How does a small protein grip a helical surface that mixes charged side chains with flat, greasy patches? Nonpolar groups gain from being covered, while charges pay for leaving water unless they find a partner. That is the problem at this site on the HTH-type transcriptional regulator MhqR from Oceanospirillales.

The target sequence: MTPDDAPAERFDLDQFLPYRLNHLADRISQALARLYETRHDLTVAQWRVLAWLHHREELTAKQIREATRMDKARVSRAVQGLEARELIRRRPSPEDQRRHELRLTAAGEALLAALIPEARAWEAELVAPLSIEEYRQLFELMSRLESQLTKLEA

The starting design, a minibinder of 63 residues: MSERAEAVANAILYVENAGLPVPQTYFFVLMIVEDAGVPESEFPEEIREIIRKAREVVAREEQ

Predicted structure:
């Protein structure tokens, strides 16, 4: 007597690259968030705002929404919390004084200077199963996919 | 030692003591140092010795 036939193979989401990458990124983000929350009392949304202001120096709220892919309400709450802690400040845009640009304060810069090395140490543990060569190849492979995606979006 | 240098030194010590393989340990030590841009003179000698070792290990791996 043989076992019942297994069901026909179904679409395996774990072997579908778009799902696998998105799921892994979400898991990493959630795990890393415990570092930000525990050590610095930051939400993930607040961290993303700070990181982008470190990268670009000055951004409007619209530019932050676009860069972080967060909705208006979430960005607004993150900005409000960061302003209350004096980690960021507003100033009128040179191009349109009715719009405001956000930037890091000295305290915001100091917080990121402490947080970034901690995040790198966390990354070292995450990627411990990879050799240095594999770690570098991972970034190269992602770059190749990004280039191909640019072609597909054209 | 500034607050920035202290944070960097603590991260370096954390990575060195994390039980990672030697190449990965020192690869990440250097990444932490390079990200920070802190003058190495701001670190205690213990930390500077770790950085020197990291440079030796990473240079050997790249040959």
């Amino acid at each position: 007597m043989t076992p019942d036939d297994a069901p026909a193979e179904r679409f395996d989401l774990d072997q579908f690259l778009p799902y696998r990458l998105n799921h892994l990124a979400d898991r990493i983000s959630q795990a890393l968030a415990r570092l930000y929350e525990t050590r610095h009392d930051l939400t993930v949304a607040q961290w993303r705002v700070l990181a982008w202001l470190h990268h670009r120096e000055e951004l409007t709220a619209k530019q932050i929404r676009e860069a972080t892919r967060m909705d208006k309400a979430r960005v607004s709450r993150a900005v409000q919390g960061l302003e209350a802690r004096e980690l960021i400040r507003r100033r009128p845009s040179p191009e349109d004084q009715r719009r405001h640009e956000l930037r890091l304060t000295a305290a915001g810069e100091a917080l990121l200077a402490a947080l970034i090395p901690e995040a790198r140490a966390w990354e070292a543990e995450l990627v411990a199963p990879l050799s240095i060569e594999e770690y570098r190849q991972l970034f190269e492979l992602m770059s190749r996919l990004e280039s191909q995606l640019t072609k597909l979006e054209a | 030692m500034s607050e920035r240098a202290e944070a960097v030194a603590n991260a370096i010590l954390y990575v060195e003591n994390a039980g990672l393989p030697v190449p990965q340990t020192y690869f990440f030590v250097l990444m932490i140092v390079e990200d920070a841009g802190v003058p190495e003179s701001e670190f205690p000698e213990e930390i500077r010795e770790i950085i020197r070792k990291a440079r030796e290990v990473v240079a050997r791996e790249e040959q």

All structures and outcomes here come from computer prediction of the interface, and none is measured. Each variant is made from the incumbent, the best design so far, and compared with it.

Is predicted binding worse or better with L to V at position 20 and Q to D at position 24? Far worse. The binder's loop residue L20 rests on target A124, and Q24, in its second helix, hydrogen-bonds to the backbone of target L130. The variant has no reliable bound structure. Both new side chains are shorter and may fall short of their partners, but their effects cannot be separated.

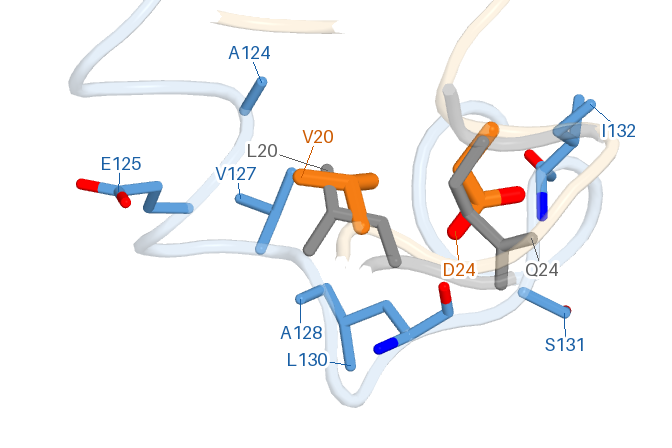
Q to D at position 24 and L to V at position 20 near target A124 and L130, with old side chains gray, new ones orange and target residues blue. Dashes in these pictures mark polar contacts in a single prediction; the description keeps to bonds found in a majority of the models.

Is the variant with R to K at position 4 predicted to bind more tightly than the incumbent? No, about as tightly. This residue in the binder's first helix leans on target A113 in either form. Both side chains are long and positive, which probably makes them interchangeable. R4 stays.

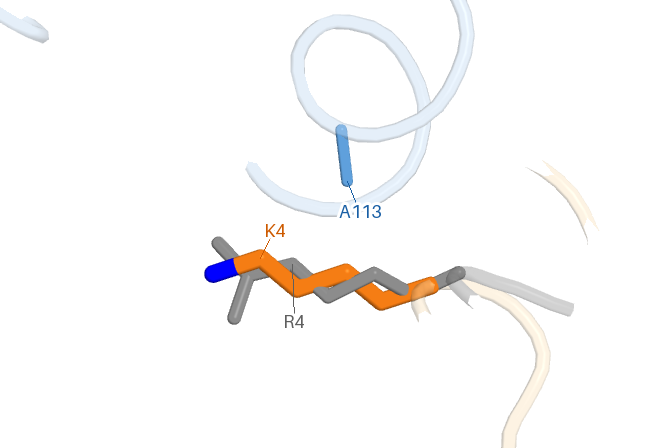
R to K at position 4, with target A113.

Do Y to K at position 14 and I to V at position 32 make the modelled binder stickier? No, less sticky. Binder Y14, in the first helix, covers target A121 and E125 and hydrogen-bonds to the latter. Lysine keeps A121, loses E125 and brings a positive charge close to target R39. In the second helix, I32 lies against target R120, whereas the smaller valine only grazes R120 and P117. Repulsion and looser packing could both contribute.

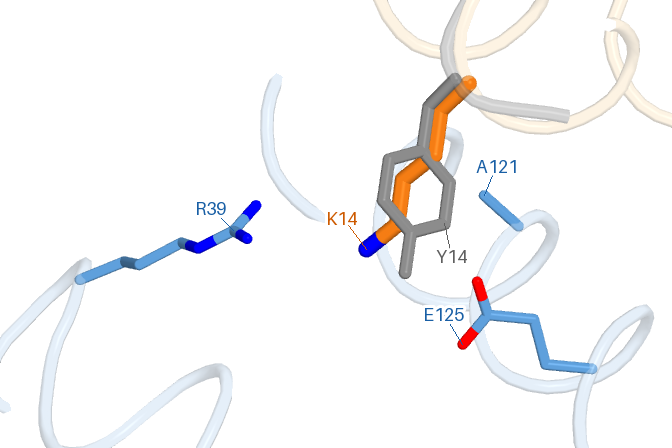
Y to K at position 14, with target R39, A121 and E125.

Is computed binding worse or better with A to K at position 18 and F to W at position 28? Better, and this variant becomes the incumbent. Binder A18, in the first helix, hardly reaches target E125, but lysine lies along it and forms a salt bridge. In the second helix, W28 covers the same target residues as phenylalanine: E123, A124, V127 and Y135. The charge pair is a plausible source of the gain, though it is not tested alone. The gain comes despite binder L20 leaving target A124, M31 leaving target Y135, and Q24 losing its hydrogen bond.

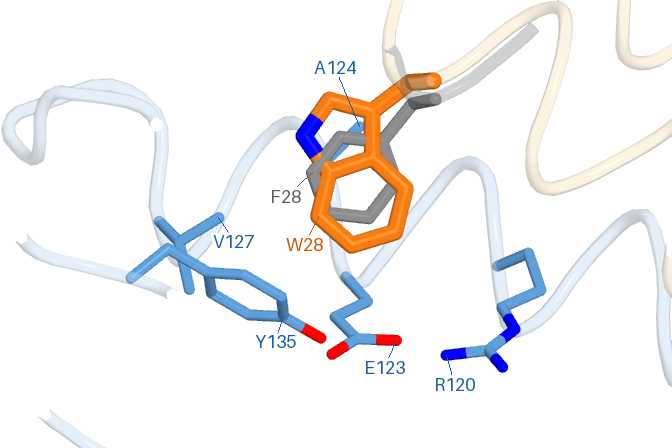
F to W at position 28, with target R120, E123, A124, V127 and Y135.

Is the variant with A to L at position 11 expected to bind more tightly than the incumbent? No, far less tightly. Binder A11, in the first helix, sits on target P117. Leucine also reaches target E118, and binder I32 gains target A121, but binder A7 and V8 come away from target A114 and P117. The larger side chain seems to prop the helix off the surface.

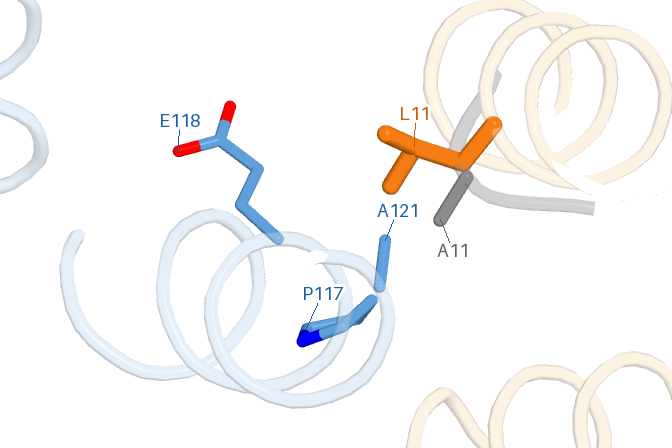
A to L at position 11, with target P117, E118 and A121.

Does W to H at position 28 make the binder stickier in the prediction? No, less sticky. Histidine holds on to target A124 but gives up E123, V127 and Y135. New contacts from binder M31 and I32 do not make up the difference. A smaller, more polar ring probably covers this largely nonpolar patch poorly.

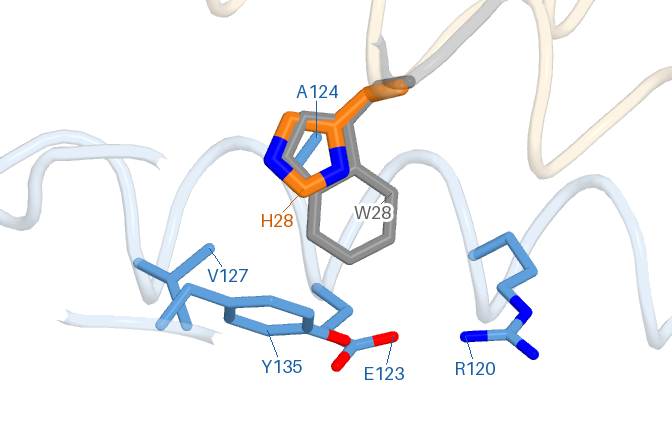
W to H at position 28, with target R120, E123, A124, V127 and Y135.

Is modelled binding worse or better with F to G at position 27 and D to E at position 35? Far worse. In the binder's second helix, F27 lies against target I132 and Y135, and D35 forms a salt bridge with target R120. No dependable complex emerges for the variant. Glutamate preserves the charge, while glycine removes the ring and tends to destabilize helices, so glycine is the likelier cause, though the pairing leaves that open.

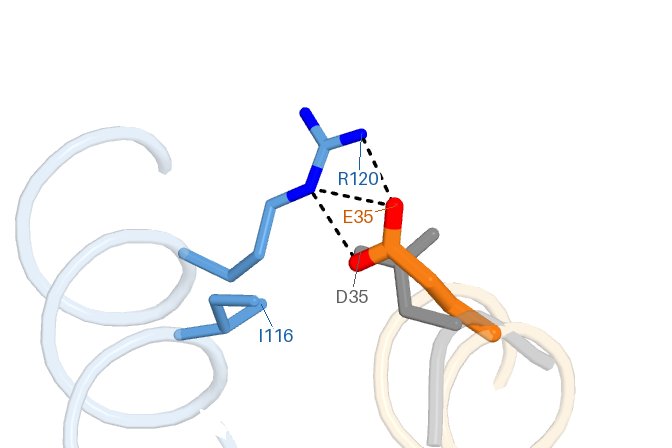
D to E at position 35, with target I116 and R120.

Is the variant with F to V at position 27 predicted to bind more tightly than the incumbent? No, far less tightly. This substitution alone leaves the binder without a credible placement. Valine is nonpolar, but short and branched, and presumably cannot span target I132 and Y135 as the ring does.

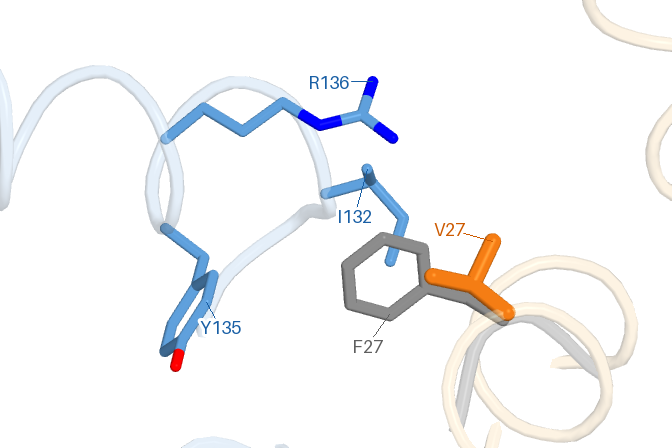
F to V at position 27, with target I132, Y135 and R136.

Does A to V at position 11 make the computed binder stickier? No, about equally sticky, so A11 stays. Valine touches target P117 and E118, and binder V8 loses P117. Binder Q24 regains its hydrogen bond and I32 settles on target R120. Unlike leucine, valine leaves binder A7 on target A114, which suggests room for a little extra bulk only.

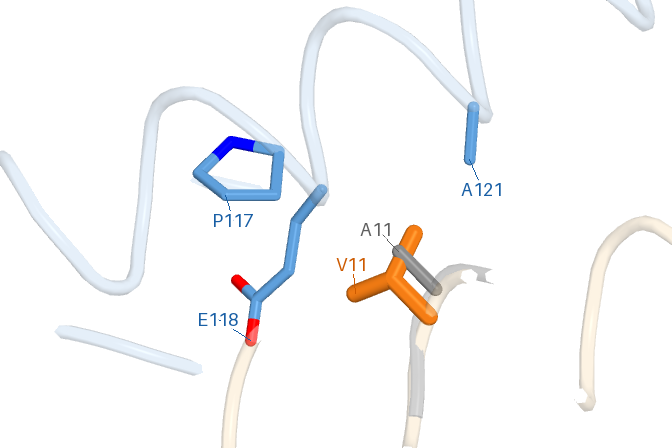
A to V at position 11, with target P117, E118 and A121.

Is predicted binding worse or better with V to A at position 15? Far worse. Binder V15, in the first helix, covers target A121, and with alanine the model finds no convincing bound arrangement. Since the target's side chain is so small, the binder probably has to supply the bulk that closes the gap.

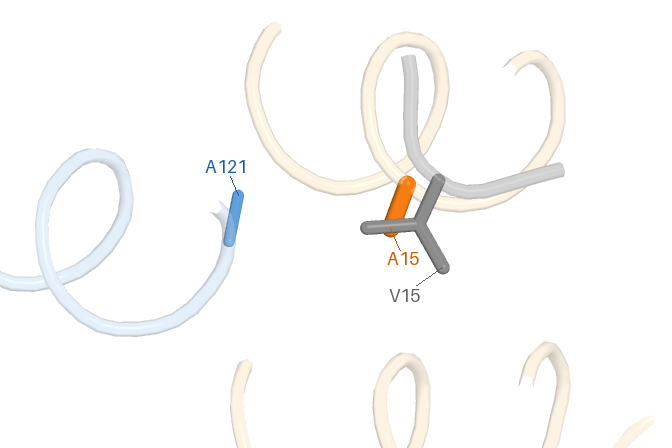
V to A at position 15, with target A121.

Is the variant with A to V at position 11 and Y to F at position 14 expected to bind more tightly than the incumbent? No, less tightly. V11 again touches target P117 and E118. F14 rests on target A121, but lacks the hydroxyl that lets tyrosine hydrogen-bond to target E125. Because V11 alone makes little difference, the loss points to position 14 and probably to that bond.

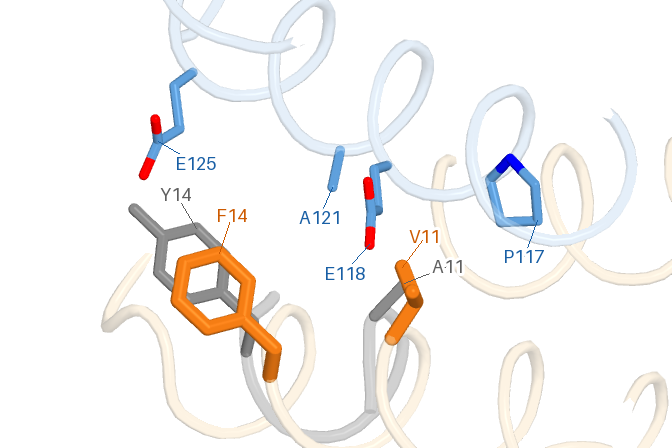
A to V at position 11 and Y to F at position 14, with target P117, E118, A121 and E125.

Do F to M at position 27 and E to D at position 62 make the modelled binder stickier? No, far less sticky, and its placement becomes uncertain. Flexible methionine replaces the flat ring against target I132 and Y135. E62, in the binder's third helix, only brushes target R136 in the incumbent, so shortening it seems the lesser change. Blaming methionine fits the valine result, but remains an inference.

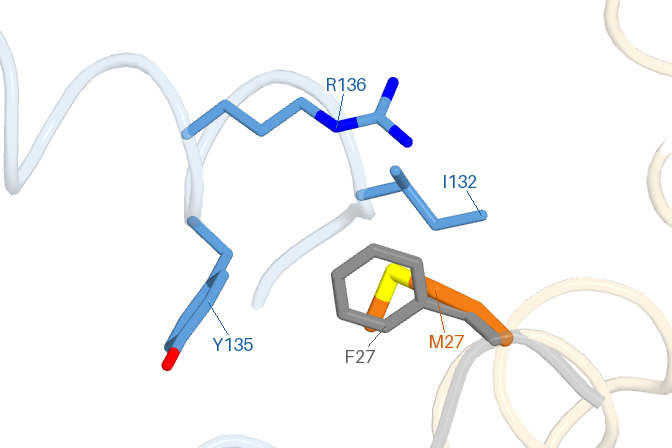
F to M at position 27, with target I132, Y135 and R136.

Is computed binding worse or better with A to W at position 11 and Y to F at position 14? Far worse. Tryptophan spreads across target P117, E118 and A121, F14 again loses the bond to target E125, and binder D35 gains target I116. The drop exceeds that with V11 and F14, suggesting that tryptophan is too bulky here despite touching more of the target.

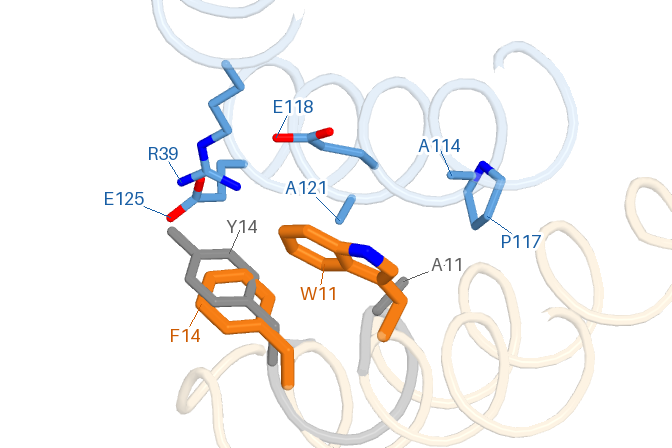
A to W at position 11 and Y to F at position 14, with target R39, A114, P117, E118, A121 and E125.

Is the variant with A to E at position 11 and F to Y at position 27 predicted to bind more tightly than the incumbent? No, far less tightly, with no trustworthy complex to inspect. Glutamate would put a negative charge over target P117, near E118, and tyrosine would add a hydroxyl where F27 meets target I132 and Y135. Either could be responsible.

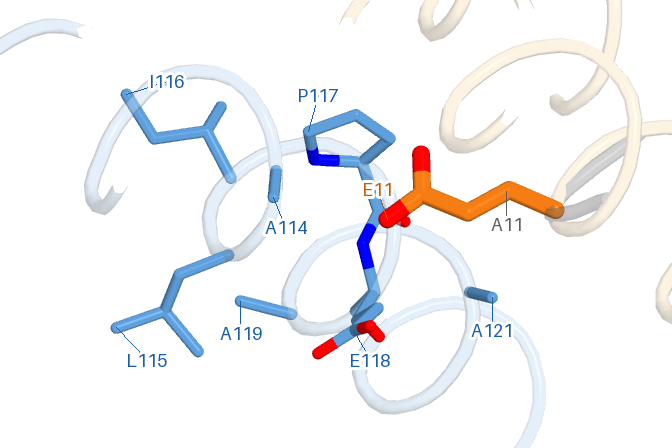
A to E at position 11, with the variant laid onto the earlier design's pose near target A114, P117, E118 and A121.

Does I to Q at position 32 make the binder stickier in the model? No, far less sticky, and no reliable docking emerges. In the incumbent, binder I32 only skims target P117, R120 and A121, so its contacts hardly explain a loss this large. Perhaps the polar amide is poorly tolerated in this space, or isoleucine supports the binder's own fold.

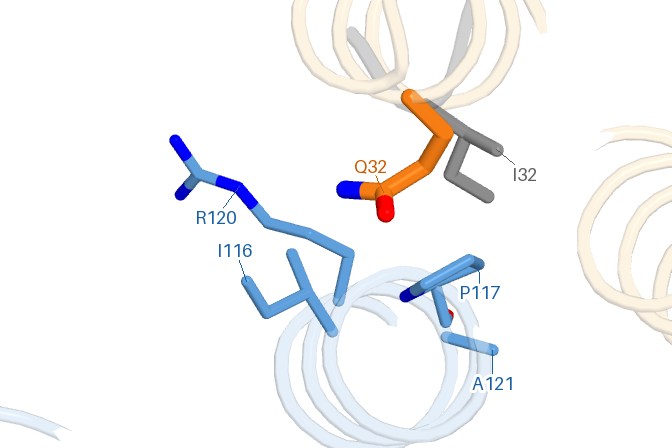
I to Q at position 32, with the variant laid onto the earlier design's pose near target I116, P117, R120 and A121.

Is predicted binding worse or better with D to V at position 35? Worse. Aspartate lies against target R120 and pairs with its charge, whereas neutral valine makes only glancing contact with R120 and I116. Binder I32 picks up target A121, but that apparently cannot replace the salt bridge.

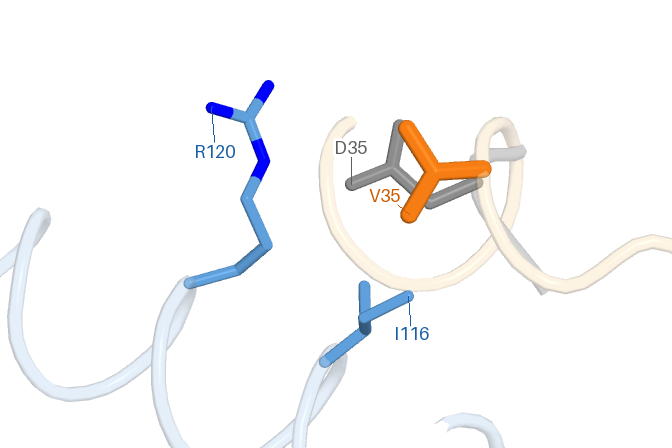
D to V at position 35, with target I116 and R120.

Is the variant with V to L at position 15 expected to bind more tightly than the incumbent? Yes, more tightly, and it takes over as incumbent. Leucine still covers target A121, while binder L20 returns to target A124 and I32 closes onto target P117 and R120. Alanine, valine and leucine fare progressively better here, suggesting that added nonpolar bulk fills the gap and seats the neighbours. Leucine also suits a helix better than valine does.

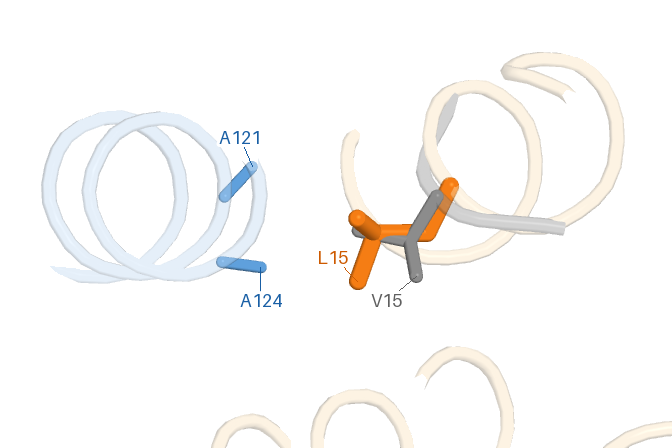
V to L at position 15, with target A121 and A124.

Do V to A at position 8 and W to F at position 28 make the computed binder stickier? Yes, stickier, and both substitutions are carried forward. In the first helix, A8 only grazes target P117, where valine presses against it. F28 keeps target E123, A124, V127 and Y135. Binder L15 gains target A124, L20 gains E125 and M31 regains Y135, while binder R4 leaves target A113 and I32 leaves P117. The smaller side chains may let the helices settle more snugly, but neither can be credited alone.

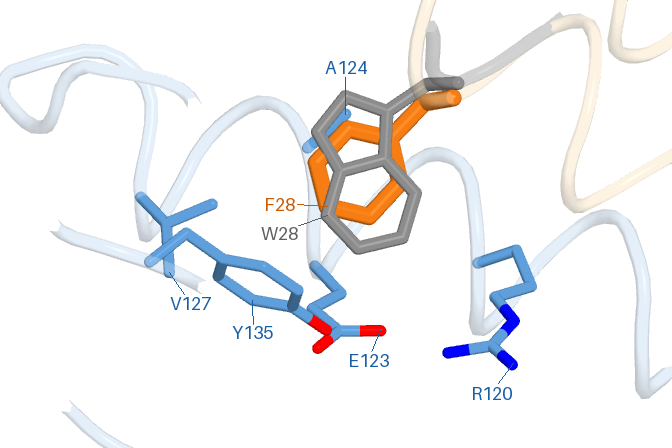
W to F at position 28, with target R120, E123, A124, V127 and Y135.

Is modelled binding worse or better with P to A at position 23? Neither; it is essentially unchanged, and P23 stays. At the start of the binder's second helix, either residue makes only faint contact with target I132, so this position probably adds little to the interface.

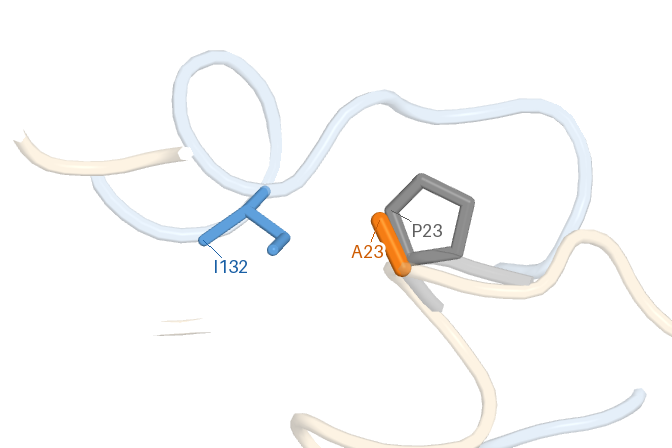
P to A at position 23, with target I132.

The best design overall differs from the start by V to A at position 8, V to L at position 15 and A to K at position 18. It is predicted to bind far better than the start, through a confidently modelled interface.

Its sequence: MSERAEAAANAILYLENKGLPVPQTYFFVLMIVEDAGVPESEFPEEIREIIRKAREVVAREEQ

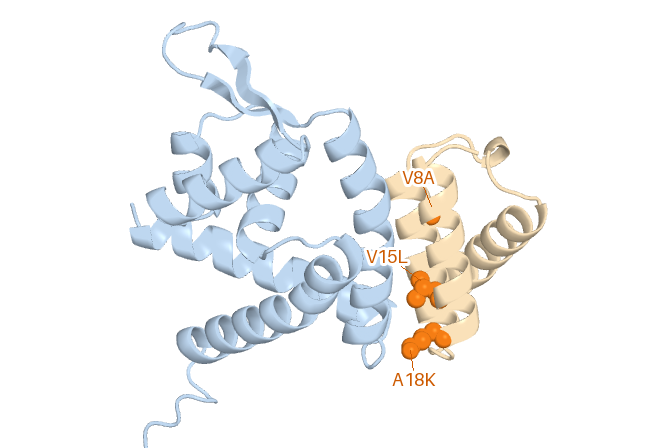
The whole final complex, with the target pale blue, the binder pale orange and side chains that differ from the start as orange spheres.

What does this target want from a binder? The predictions favor a nonpolar core: phenylalanine at position 27 against target I132 and Y135, phenylalanine or tryptophan at 28 over target A124 and V127, leucine at 15 over target A121, and isoleucine at 32 beside target R120. Position 11, facing target P117, should stay as small as alanine or valine.

Around that core, they favor matched polar partners: binder Y14 and K18 for target E125, and D35 for target R120. Binder L20 and Q24 are worth keeping, although they are only tested together, while positions 4 and 23 tolerate the substitutions tried. The predictions argue against bulk at 11, losing the hydroxyl at 14, shrinking 15, replacing the ring at 27, histidine at 28, glutamine at 32 and removing the charge at 35.